# Mutating a minibinder against translation elongation factor IF5A

The target is a translation elongation factor IF5A C-terminal domain-containing protein from an unclassified Pseudogymnoascus.

Target sequence: MEASELKKGHYVLMNGRPYEVVEVSPQHGSVDLVFIDLFTGSPLKYQASSGDYFNLTDVVKKDYSFSYIQDDLLHLVGSDGTENNNLKVPEGELGQKIREYEEAGTDILITVLSAVGTSMEAPVHVRQA

Starting minibinder sequence: MSEALEYYVGLFEEYLENNPKVKEAYDAMPGYKREGMHQHYMSEIEELLEAGDEAGALAVLEKYFAWLEDEKEDYEAEQQ

All structures and outcomes here are computed predictions, not measurements, and real binding may differ.

1. The first variant is Tyr32→Arg/His40→Leu, both in the binder's third helix. Tyr32 hydrogen-bonds to target Glu20 and rests against Ile36, Leu38 and Val124, while His40 lies against target Val34, Pro43 and Lys45. The predicted loss is large, and the starting design remains the running best. The variant cannot be placed reliably on the target, perhaps because both ring-shaped anchors go at once.

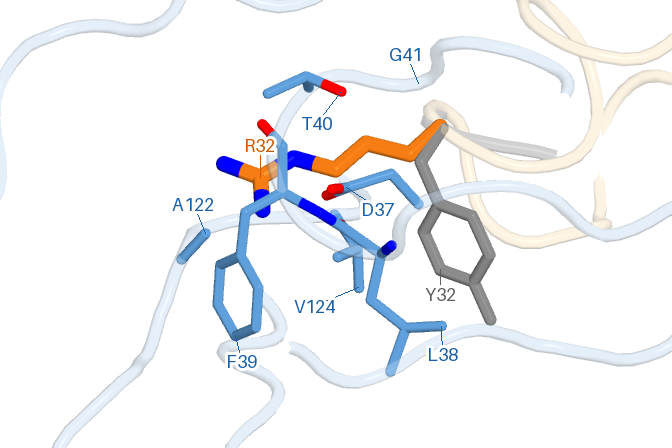
Tyr32→Arg overlaid on the earlier design's pose near target Leu38 and Val124, with the old side chain gray, the new one orange and target residues blue. The close-ups each come from a single predicted structure, whose polar contacts are dashed; the text follows the consensus of the predictions, so the two can differ.

2. Met37→Phe/His40→Lys changes the middle of helix 3, where Met37 touches target Val22, Glu23 and Ile36, and His40 meets Val34, Pro43 and Lys45. This is expected to hurt badly. No dependable binding arrangement emerges. A rigid ring may fit poorly where methionine can bend, and a lysine could repel target Lys45.

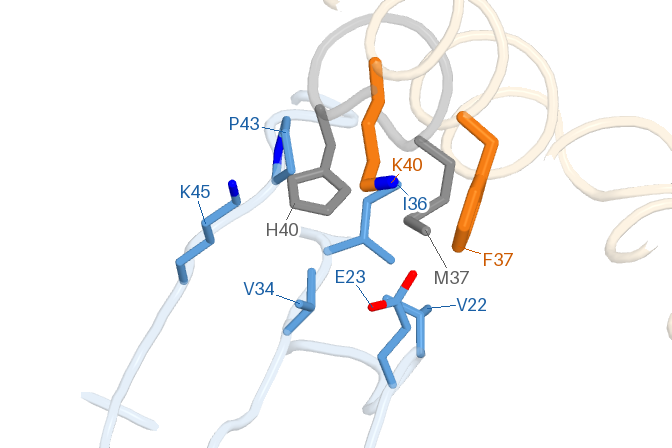
Met37→Phe/His40→Lys with target Val22, Ile36, Pro43 and Lys45.

3. Tyr32→Asp/Met37→Leu replaces the binder residues that flank target Ile36 and reach toward Glu20 and Val22. The variant is predicted to bind more weakly. Asp32 touches only target Thr40, and Leu37 keeps only Val22. Binder Lys63 gains a salt bridge to target Glu23, but binder Glu44 also moves near that acid. The shorter side chains probably leave too much nonpolar surface uncovered.

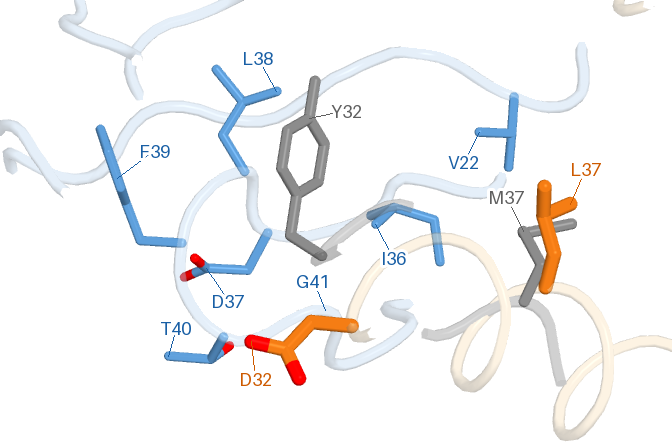
Tyr32→Asp/Met37→Leu with target Val22, Ile36 and Thr40.

4. In Gly36→Asn/Trp67→Phe, the helix 3 glycine originally just grazes target Ile36, Gly41 and Pro43, and the helix 4 tryptophan hydrogen-bonds to the backbone of target Val22. A large predicted loss follows. The variant's position is too uncertain to read contacts from. Phenylalanine cannot donate that hydrogen bond, and asparagine may crowd a close approach, but their effects cannot be separated.

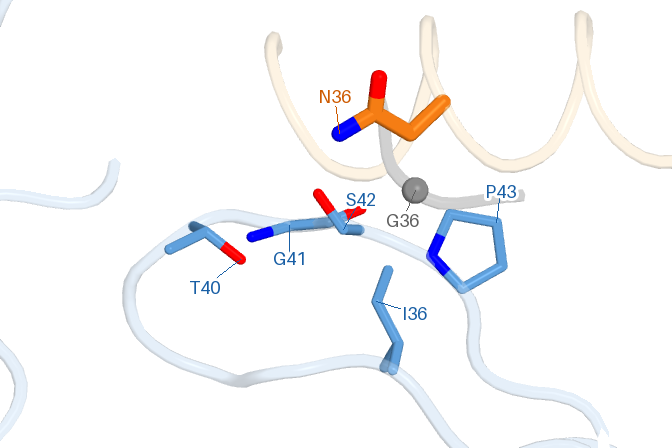
Gly36→Asn beside target Ile36, Gly41 and Pro43.

5. Tyr32→Val/Lys33→Arg alters the helix 3 neighbors that engage target Glu20, with Lys33 forming a salt bridge to it and also touching Val22. Predicted binding is about the same, and the mutations are not kept. Val32 lies against target Thr40 and Gly41, and Arg33 preserves the salt bridge. Binder Gly31 loses its backbone hydrogen bond to target Val124, while binder Lys63 pairs with target Glu23, so gains may offset losses.

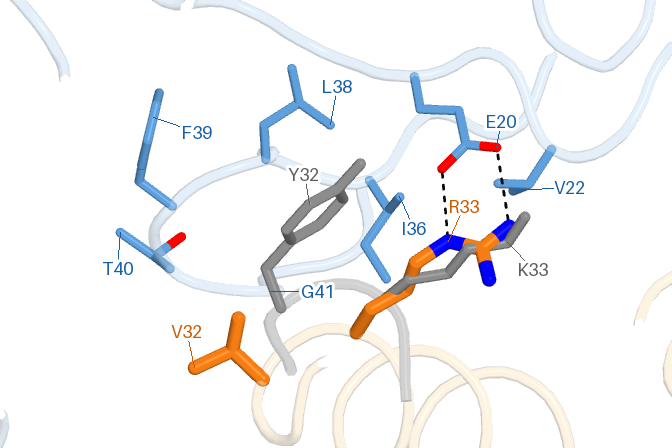
Tyr32→Val/Lys33→Arg with target Glu20, Thr40 and Gly41.

6. Trp67→Lys is a single mutation of the helix 4 residue bonded to target Val22's backbone. Binding is predicted to be much weaker. No trustworthy complex is obtained. The large, rigid indole probably supplies a well-aimed hydrogen bond that a flexible lysine cannot match, and it may also support the binder's fold.

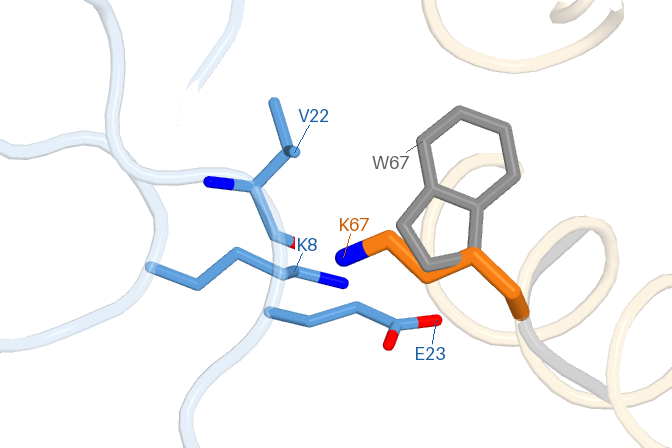
Trp67→Lys laid onto the earlier design's pose, near target Lys8, Val22 and Glu23.

7. Gly36→Ala/His40→Leu changes successive turns of helix 3, where the glycine skims target Pro43 and the histidine contacts Val34, Pro43 and Lys45. The pair is expected to hurt greatly. Again the binder finds no reliable placement. Every variant altering Gly36 or His40 has fared this way, which suggests a tight fit, although neither has been changed alone.

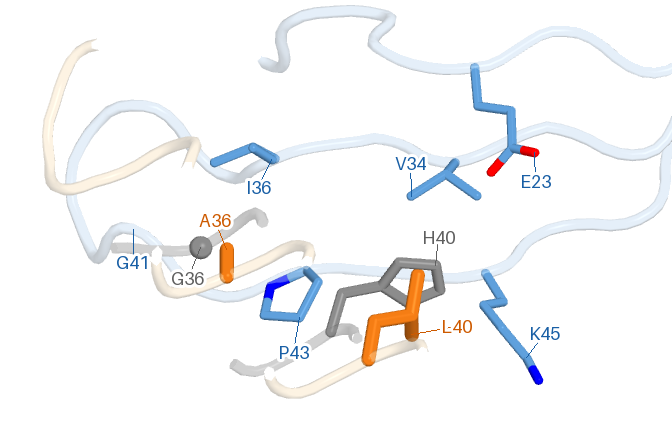
Gly36→Ala/His40→Leu with target Val34, Ile36, Pro43 and Lys45.

8. Gly31→Asn adds a side chain at the start of helix 3, where the binder's backbone hydrogen-bonds to that of target Val124. The mutation is expected to help, and the variant becomes the running best. Asn31 keeps the backbone bond and reaches target Leu94. The added contact likely accounts for the gain, since it costs no existing interaction.

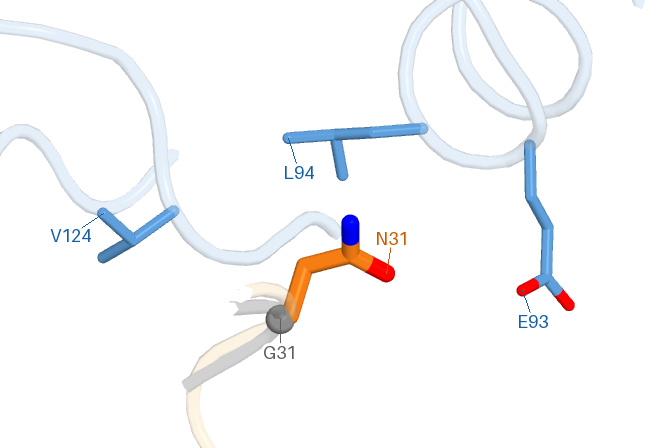
Gly31→Asn with target Glu93, Leu94 and Val124.

9. Pro30→Asp/Gln39→Lys changes a loop residue resting on target Val124 and a helix 3 residue resting on target Pro43. This variant is predicted to bind more tightly, so both mutations are carried forward. Those contacts survive, and Asp30 adds a salt bridge to target Lys61. Binder Lys33 settles against target Val22, while binder Asp27 loses a backbone hydrogen bond to target His125. The new charge pair is a plausible cause, though Lys39 may contribute.

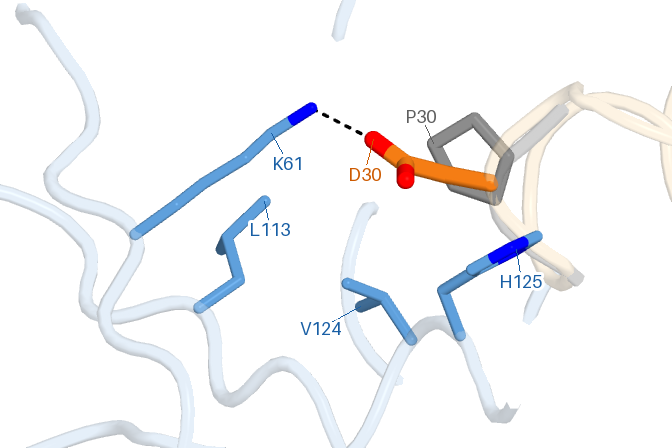
Pro30→Asp with target Lys61, Val124 and His125.

10. Glu35→Ala/Glu44→Asp concerns two helix 3 acids, the first near the like-charged target Glu93 and the second paired with target Lys45. The result is a predicted loss. Ala35 makes no lasting contact and Asp44 keeps the salt bridge, but binder Trp67 loses its bond to target Val22, and binder Lys33 and Met37 lose some packing. The shorter acid may pull the binder out of position, outweighing any relief from repulsion.

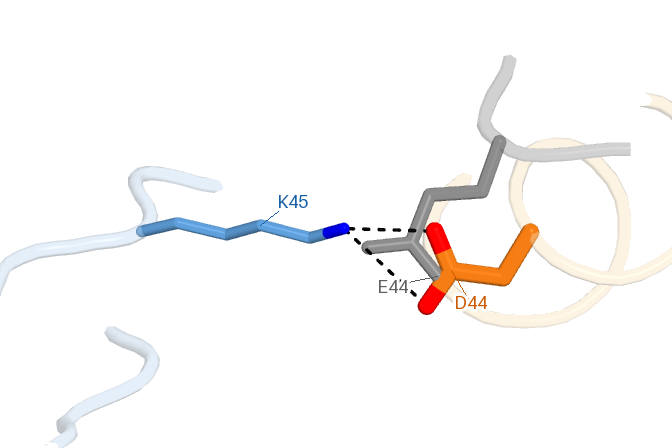
Glu44→Asp with target Lys45.

11. Asp30→Pro/Asn31→Asp restores the loop proline and makes the next residue acidic. In the running best, these positions reach target Lys61 and Leu94, respectively, and both engage Val124. Weaker binding is predicted. Asp31 keeps the backbone bond and adds a hydrogen bond to target His125, but the Lys61 salt bridge and Leu94 contact disappear. An acid seems more useful at position 30, where it meets a positive partner.

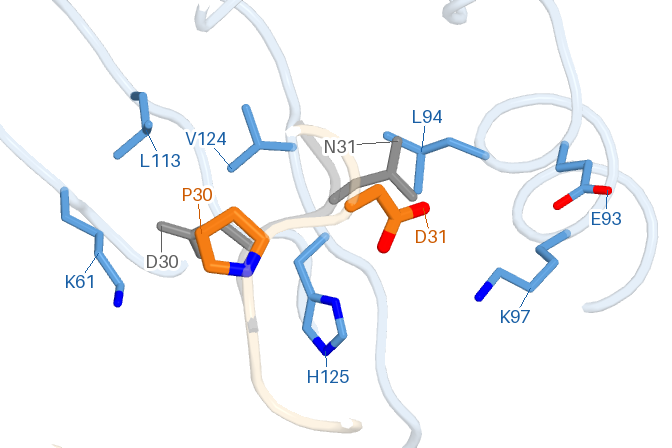
Asp30→Pro/Asn31→Asp with target Lys61, Leu94, Val124 and His125.

12. Ala28→His/Asn31→Tyr enlarges a helix 2 residue that brushes target His125 and the helix 3 residue contacting Leu94 and Val124. The prediction shows no real change, and the running best stands. His28 remains marginal, while Tyr31 keeps asparagine's interactions and adds target Glu93. Binder Tyr32, however, shifts from target Glu20, Ile36 and Leu38 toward Phe39 and Thr40, so the extra bulk may simply trade contacts.

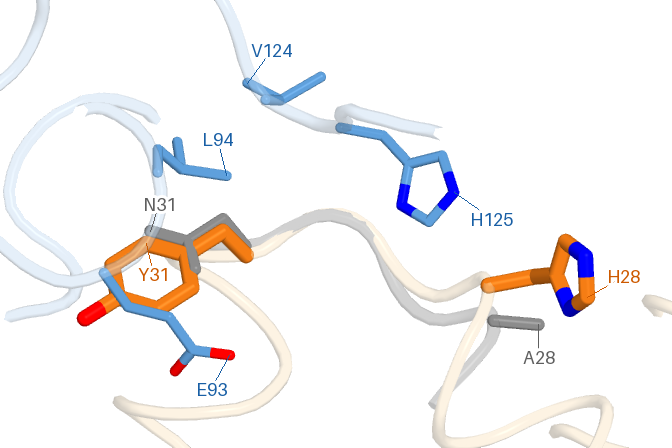
Ala28→His/Asn31→Tyr with target Glu93, Leu94, Val124 and His125.

13. Met37→Phe/Asp70→Tyr puts rings at the helix 3 site touching target Val22, Glu23 and Ile36 and at a helix 4 site just within reach of target Lys8. The predicted loss is large. Tyr70 leans on Lys8, and Phe37 keeps Val22 and Ile36 but not Glu23. Binder Trp67 loses its bond to target Val22, and binder His40 leaves target Lys45 for Glu23. As in variant 2, phenylalanine may be too rigid here, though Tyr70 could share the blame.

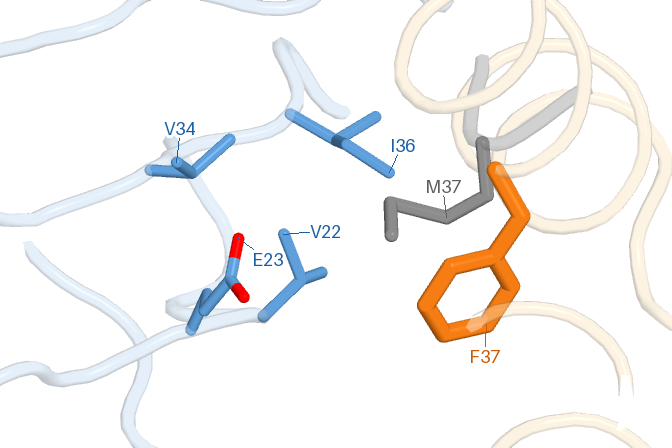
Met37→Phe with target Val22, Glu23, Val34 and Ile36.

14. Tyr32→Phe removes only the hydroxyl that bonds this helix 3 residue to target Glu20. The variant is predicted to bind far more weakly. The ring still lies against target Ile36, Leu38 and Val124, which points to the lost hydrogen bond as the cause. Yet variants 5 and 12 lack that bond at no apparent cost, so it may matter mainly when the ring stays in this spot beside the acid.

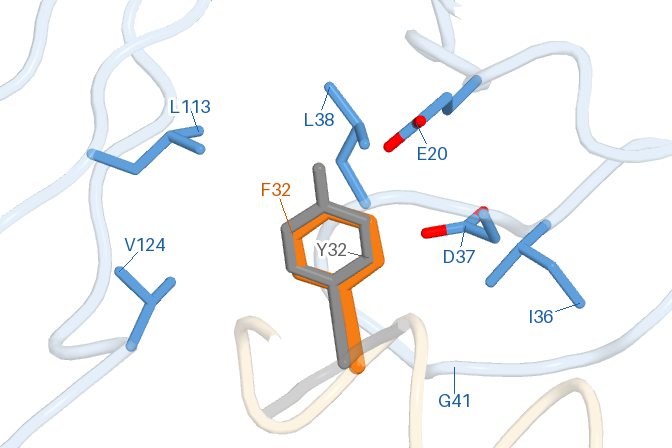
Tyr32→Phe with target Glu20, Ile36, Leu38 and Val124.

15. Tyr32→Leu puts a branched aliphatic side chain in place of the ring that spans target Glu20, Ile36, Leu38 and Val124. It is expected to hurt severely. Leu32 moves to target Phe39 and Thr40, and binder Lys33, Met37 and Lys39 all lose packing, suggesting that the helix shifts. The contacts do not fully explain why valine was tolerated in variant 5, where Arg33 may have compensated.

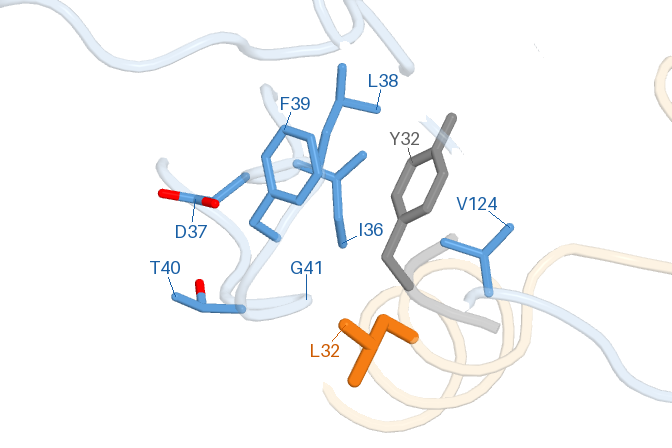
Tyr32→Leu with target Ile36, Leu38, Phe39 and Thr40.

16. Glu35→Phe/Glu44→Lys removes the helix 3 acids near target Glu93 and Lys45. Predicted binding weakens, and neither mutation is retained. Phe35 touches target Gly41, but Lys44 now sets a positive charge beside Lys45. Turning a salt bridge into a repulsion is the likeliest cost.

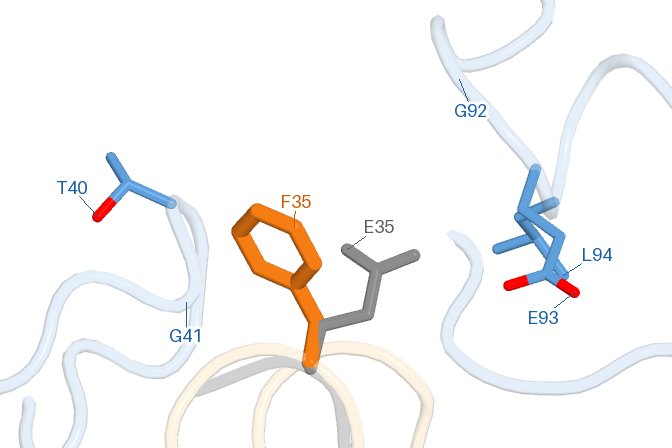
Glu35→Phe with target Thr40, Gly41 and Glu93.

17. Arg34→Lys/His38→Arg changes two helix 3 residues that have no persistent contact with the target. The outcome is a predicted gain, making this the running best. Lys34 sits near the like-charged target Lys97, Arg38 stays clear of the target, and binder Trp67 gains contact with target Glu23. The mutated residues' own contacts do not explain the gain, which may be indirect.

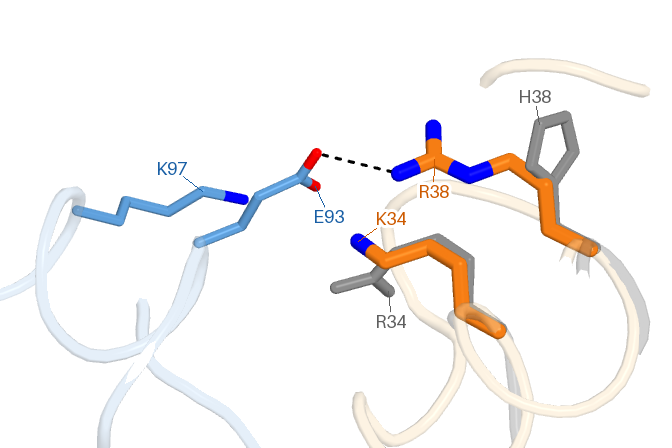
Arg34→Lys/His38→Arg with target Glu93 and Lys97.

18. Asp27→Glu lengthens a helix 2 acid that only grazes target His125. Predicted binding is essentially unchanged, and the mutation is not adopted. Glu27 is just as peripheral, so the extra length apparently finds no useful partner.

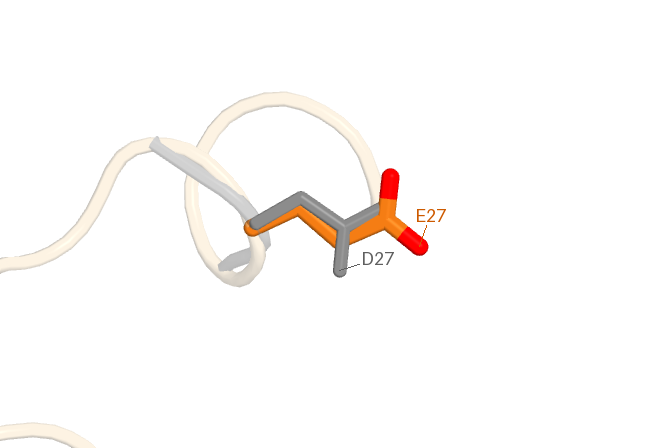
Asp27→Glu, with no target residue close enough to be drawn.

The best design overall is variant 17, which carries Pro30→Asp/Gly31→Asn/Arg34→Lys/His38→Arg/Gln39→Lys. Its interface is modelled with confidence, and it is predicted to bind much more tightly than the starting design.

Final sequence: MSEALEYYVGLFEEYLENNPKVKEAYDAMDNYKKEGMRKHYMSEIEELLEAGDEAGALAVLEKYFAWLEDEKEDYEAEQQ

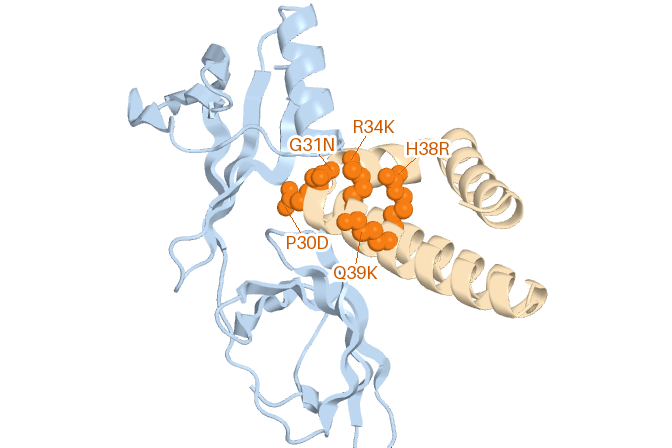
The final complex, with the target pale blue, the binder pale orange and side chains that differ from the start as orange spheres.

The predictions favor a binder whose third helix covers the target's nonpolar Val22, Val34, Ile36, Leu38 and Pro43 while satisfying nearby charges. Binder position 32 prefers tyrosine, with a ring for packing and a hydroxyl for target Glu20, and position 33 suits a base that pairs with the same acid. In helix 4, position 67 prefers tryptophan, bonded to target Val22's backbone. Flexible Met37, small Gly36 and His40 appear worth keeping, though that evidence comes from paired mutations. Binder Tyr41 and Glu71 engage target Glu23 and Lys8 but were never varied.

At the edges, the predictions favor an acid at binder position 30 for target Lys61, asparagine at 31 to reach Leu94 while keeping the backbone bond to Val124, and glutamate at 44 for Lys45. They argue against phenylalanine or leucine at 32, lysine at 67 and, less directly, a ring at 37, added bulk at 36 or a positive charge facing target Lys45.